# Reading a nanobody interface on an Hsp90 activator homologue domain

The starting design is a 118-residue nanobody set against an Activator of Hsp90 ATPase homologue 1/2-like C-terminal domain-containing protein from Pseudomonadota. All structures and binding outcomes described here are computed predictions, not measurements.

Target sequence: MSEKRSAPFVIERTFSAPRALVYAALTEARHLSQWMAPAGMEITQCKVDARVGGTFHYAMKARGFAAAPTMWGKWTFRELEAPRRLVAVVQFSDADGGVTRHPLAPQWPLLTLSTTTLGEAPGGTLMQVEWRALDANAGEQATFDASHAAMTMGWRATMDVLDGYLQQHK

Starting design: EVQLVESGGGLVQPGGSLTLSCAASGFTFTHYIMAWYRQAPGKKRELVAGVFFDMPSAYMDSVKGRFTISRDNAKNSVYLQMNSLRAEDTAVYYCAAVDLSDNGIKYWGQGTLVTVSS

Residues are numbered sequentially along each chain, not by an antibody scheme. The binder's I33, A35, L47, A58 and V98 gather around L104, a leucine in a target loop. Binder H31, F52 and M55 rest on a helical stretch between target T143 and M153, while framework R45 makes a backbone hydrogen bond with target A67. In CDR3, L100 hydrogen-bonds through its backbone to target H102.

Each design makes one replacement in the parent sequence, meaning the best sequence so far, and is compared with it.

## CDR3 and the target's loops

Replacing N with P at position 103 of CDR3 is expected to hurt binding. The asparagine lies against target M71, F92, H102 and P103, whereas the proline variant cannot be placed reliably. Proline restricts the backbone and removes a polar amide, and either change could disturb the loop's fit.

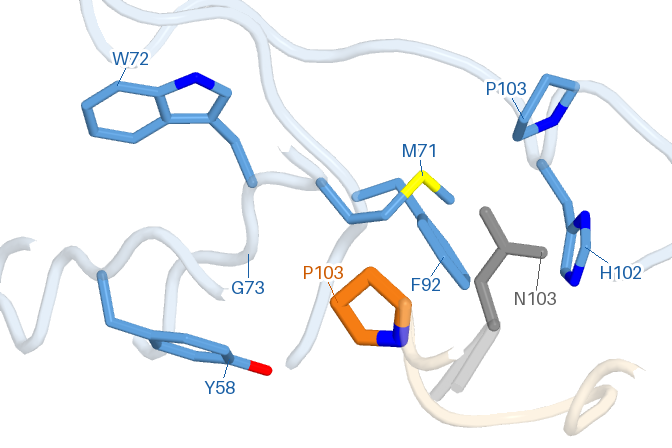
N to P at position 103 near target M71, F92, H102 and P103, with the old side chain gray, the new one orange and target residues blue. These views use one predicted model apiece and draw its polar contacts as dashes; the description keeps to bonds found in a majority of the models.

Next door, G to W at position 104 is expected to help, and this design becomes the parent sequence. Glycine only grazes target P38, M41 and M60, while tryptophan settles against P38 and M41. Giving this nonpolar patch a side chain to rest on probably accounts for the gain.

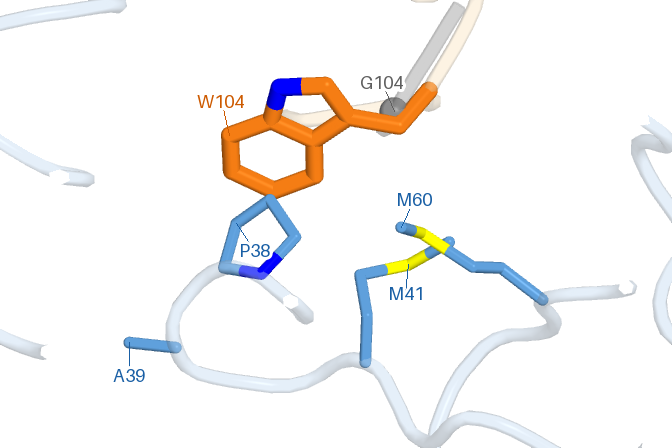
G to W at position 104, beside target P38, M41 and M60.

In CDR1, I to R at position 33 is expected to hurt badly. Isoleucine makes a hydrophobic contact with target L104, and with arginine no dependable binding arrangement emerges. A long, charged side chain is likely a poor partner for a leucine, since burying a charge costs it favorable interactions with water.

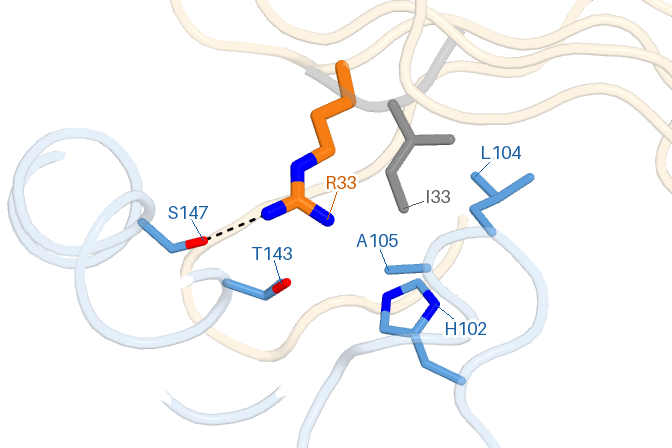
I to R at position 33, with target H102, L104, T143 and S147.

A change from P to H at position 56, in CDR2, is also expected to hurt greatly. Proline sits against target Q107, but the histidine design's placement is uncertain. Proline's compact, rigid ring may hold a turn that the larger, more flexible histidine does not.

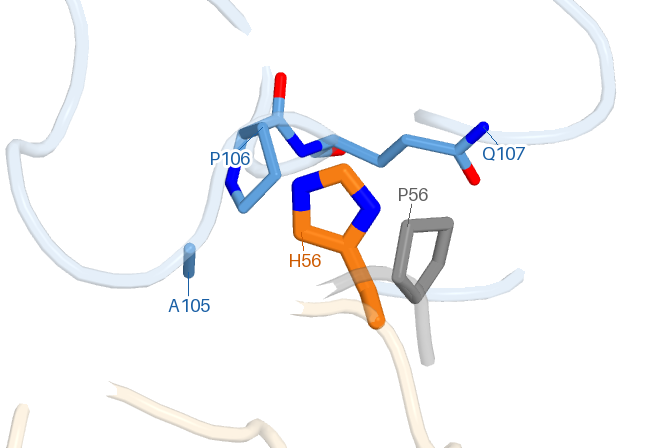
P to H at position 56, overlaid on the parent's pose near target A105, P106 and Q107.

With A to E at position 35, the replacement is expected to hurt severely. This CDR1 alanine touches target L104 with its methyl group, and the glutamate variant yields no convincing complex. Added bulk and a charge beside the leucine are both plausible causes.

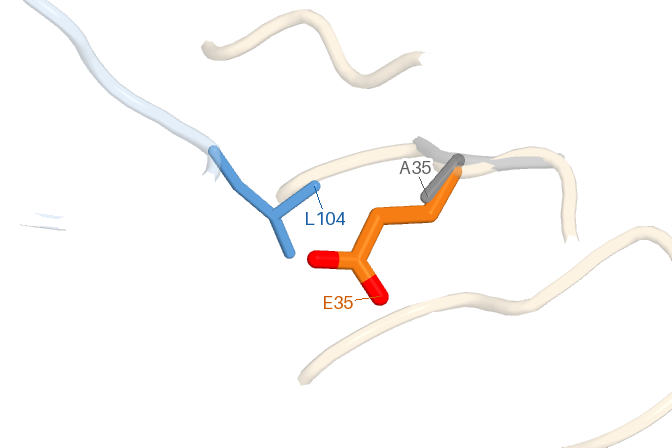
A to E at position 35, overlaid on the parent's pose beside target L104.

## The helical face and CDR2

Changing S to R at position 101 in CDR3 is expected to help, and it joins W104 in the parent sequence. Serine contacts target W108 and W131. Arginine leaves W108, keeps W131 and extends along the target helix at G154 and W155, hydrogen-bonding to the backbone of G154 and to T158. Elsewhere, binder F52 regains contact with target A150, and binder L100 loses target S147.

Arginine seems suited to this site because it has two kinds of chemistry. Its hydrocarbon stem can lie against aromatic rings while its tip donates hydrogen bonds.

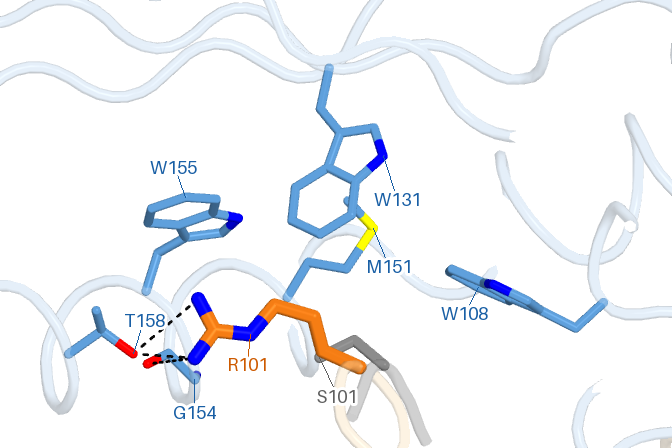
S to R at position 101, among target W108, W131, G154, W155 and T158.

In CDR2, G to Y at position 50 is expected to hurt substantially. Glycine only just reaches target L104, and the tyrosine design has no trustworthy placement. Sparse contact need not mean spare room, as the glycine may be leaving space that the leucine needs.

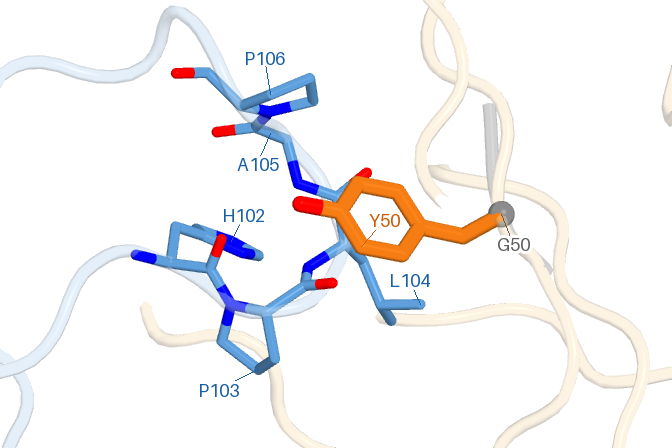
G to Y at position 50, overlaid on the parent's pose along target H102 to P106.

Replacing A with L at position 58 is expected to hurt a great deal. Alanine meets target L104 directly, while the leucine variant finds no well-defined fit. Both side chains are nonpolar, which suggests that size is the difficulty.

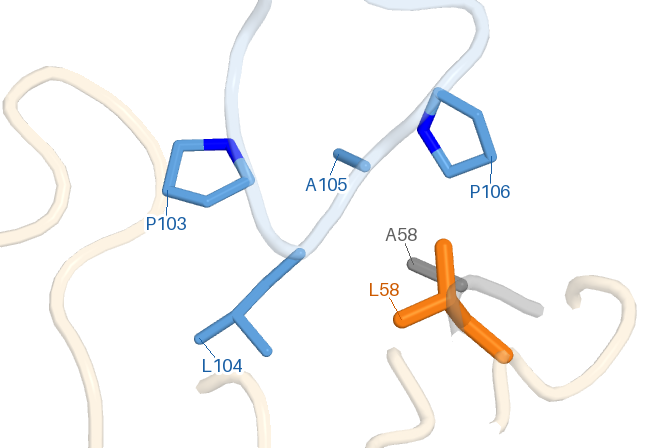
A to L at position 58, near target P103, L104, A105 and P106.

At the same site, A to I at position 58 is likewise expected to hurt badly. Here the complex can be modelled, with isoleucine keeping target L104 and adding P106. Binder L100 recovers target S147, but binder L47 loses target P103. The contacts alone do not explain so large a drop, although both replacements are consistent with a tight space. Alanine stays.

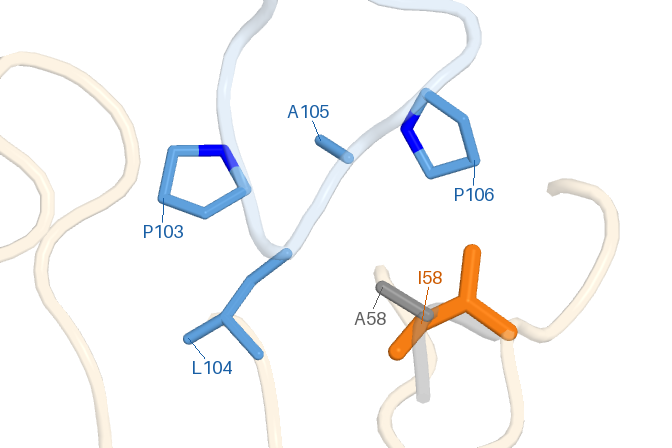
A to I at position 58, near target P103, L104, A105 and P106.

## The methionine patch and the surroundings of target L104

Back in CDR3, W to S at position 104 is expected to help, so the parent sequence now carries S104 with R101. In the outgoing parent, tryptophan touches target P38, M41 and M71, whereas serine touches P38, M41 and M60. Binder D102 picks up target M60 and binder N103 picks up target M71, while binder A35 loses target L104.

The earlier gain over glycine therefore does not seem to require a large ring. Serine may cover the patch while letting its neighbors move closer.

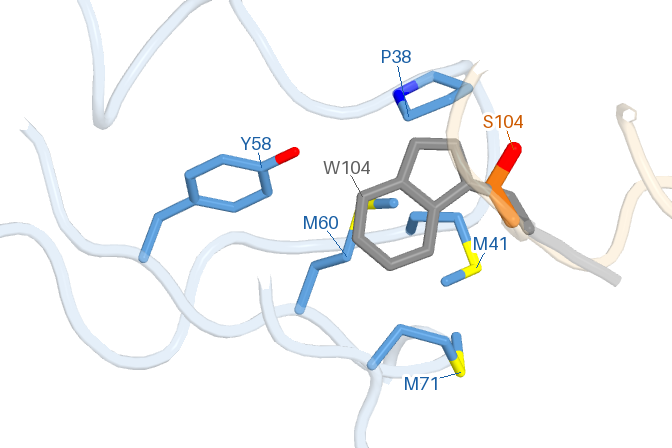
W to S at position 104, with target P38, M41, M60 and M71.

On this parent, G to V at position 50 is expected to hurt sharply. Glycine's glancing contact with target L104 gives way to a complex too uncertain to interpret. Valine is much smaller than tyrosine, so the site may have little room for any side chain, or may need glycine's backbone freedom.

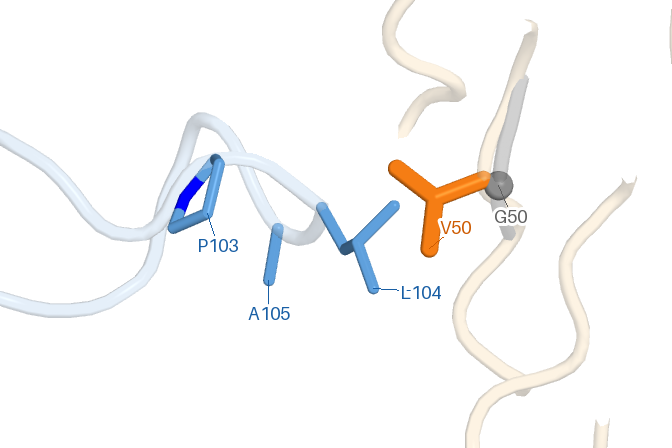
G to V at position 50, overlaid on the parent's pose near target P103, L104 and A105.

One residue along, V to P at position 51 is expected to hurt greatly. Valine hardly meets target L104, yet the proline design cannot be positioned with confidence. The cause is probably structural, since proline lacks a backbone hydrogen-bond donor and could distort the start of CDR2.

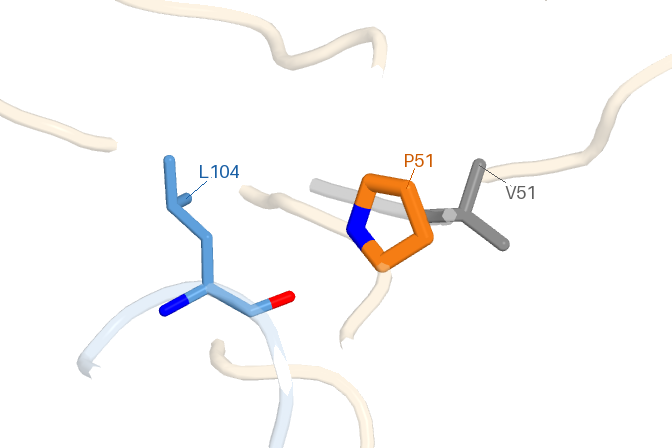
V to P at position 51, overlaid on the parent's pose beside target L104.

Exchanging S for I at position 57 is expected to hurt severely. Serine only brushes target P106, and isoleucine leaves the binding geometry unresolved. That faint contact explains little, though a branched, nonpolar side chain might alter the shape of CDR2.

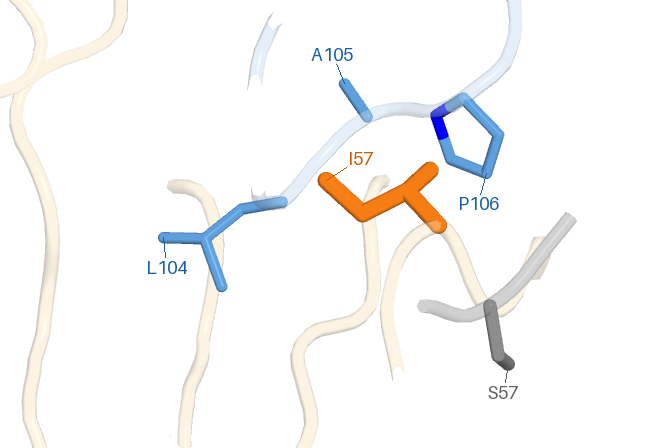
S to I at position 57, overlaid on the parent's pose near target L104, A105 and P106.

In CDR3, V to W at position 98 is expected to hurt markedly. Valine presses against target L104, while the tryptophan design gives no reliable arrangement. The large indole ring probably crowds the space around the leucine.

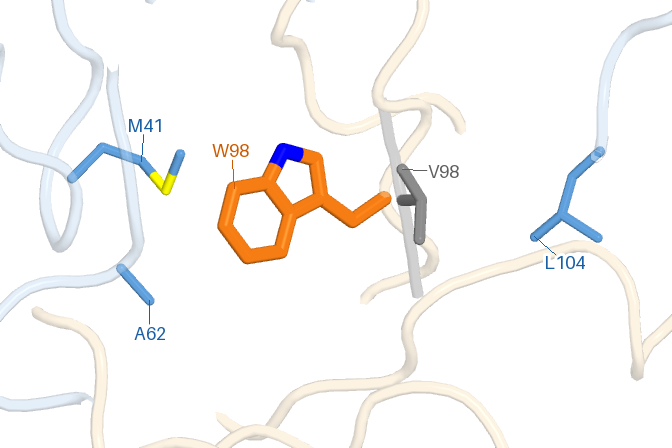
V to W at position 98, with target M41, A62 and L104.

Repeated on the current parent sequence, I to R at position 33 is again expected to hurt badly. Isoleucine still contacts target L104, and arginine again leaves no credible placement. The intervening CDR3 changes apparently cannot offset it.

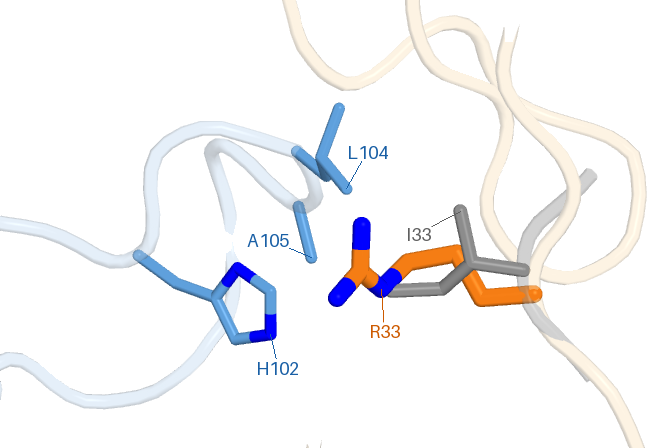
I to R at position 33, overlaid on the parent's pose near target H102, L104 and A105.

## The surface around target W131 and W155

Replacing R with Y at position 101 is expected to hurt, so arginine is retained. Tyrosine keeps the contacts with target W131, G154 and W155 and adds M151, but lacks the hydrogen bonds to G154 and T158. Binder L100 also gains target A150, while binder H31 loses target A149. Arginine outranks both serine and tyrosine, which suggests that its hydrogen bonds are worth more here than extra packing.

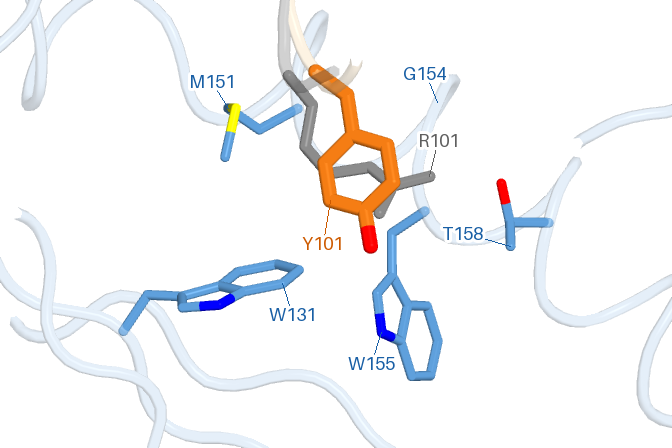
R to Y at position 101, among target W131, M151, G154, W155 and T158.

## The interface as a whole

The best design carries S to R at position 101 and G to S at position 104. It is predicted to bind far better than the starting design, and its interface is modelled with confidence.

Final sequence: EVQLVESGGGLVQPGGSLTLSCAASGFTFTHYIMAWYRQAPGKKRELVAGVFFDMPSAYMDSVKGRFTISRDNAKNSVYLQMNSLRAEDTAVYYCAAVDLRDNSIKYWGQGTLVTVSS

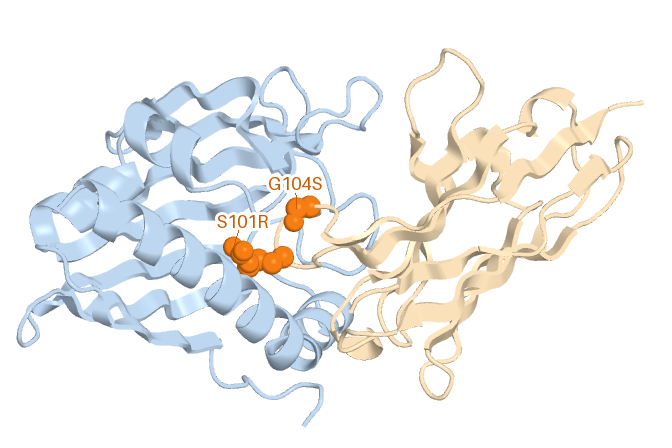
The whole final complex, with the target pale blue, the binder pale orange and the side chains that differ from the start as orange spheres.

The predictions favor a snug, uncharged pocket for target L104, formed by binder I33, L47, A58 and V98, with small residues at positions 35 and 50. In CDR3, they favor arginine at 101 to hydrogen-bond with the target helix, asparagine over proline at 103, and a small serine at 104 against the target's proline and methionine patch.

They disfavor long, charged side chains at binder positions 33 and 35, and added bulk at 50, 58 and 98. They also favor keeping V51, P56 and S57, which may support the shape of CDR2 even where direct contact is light.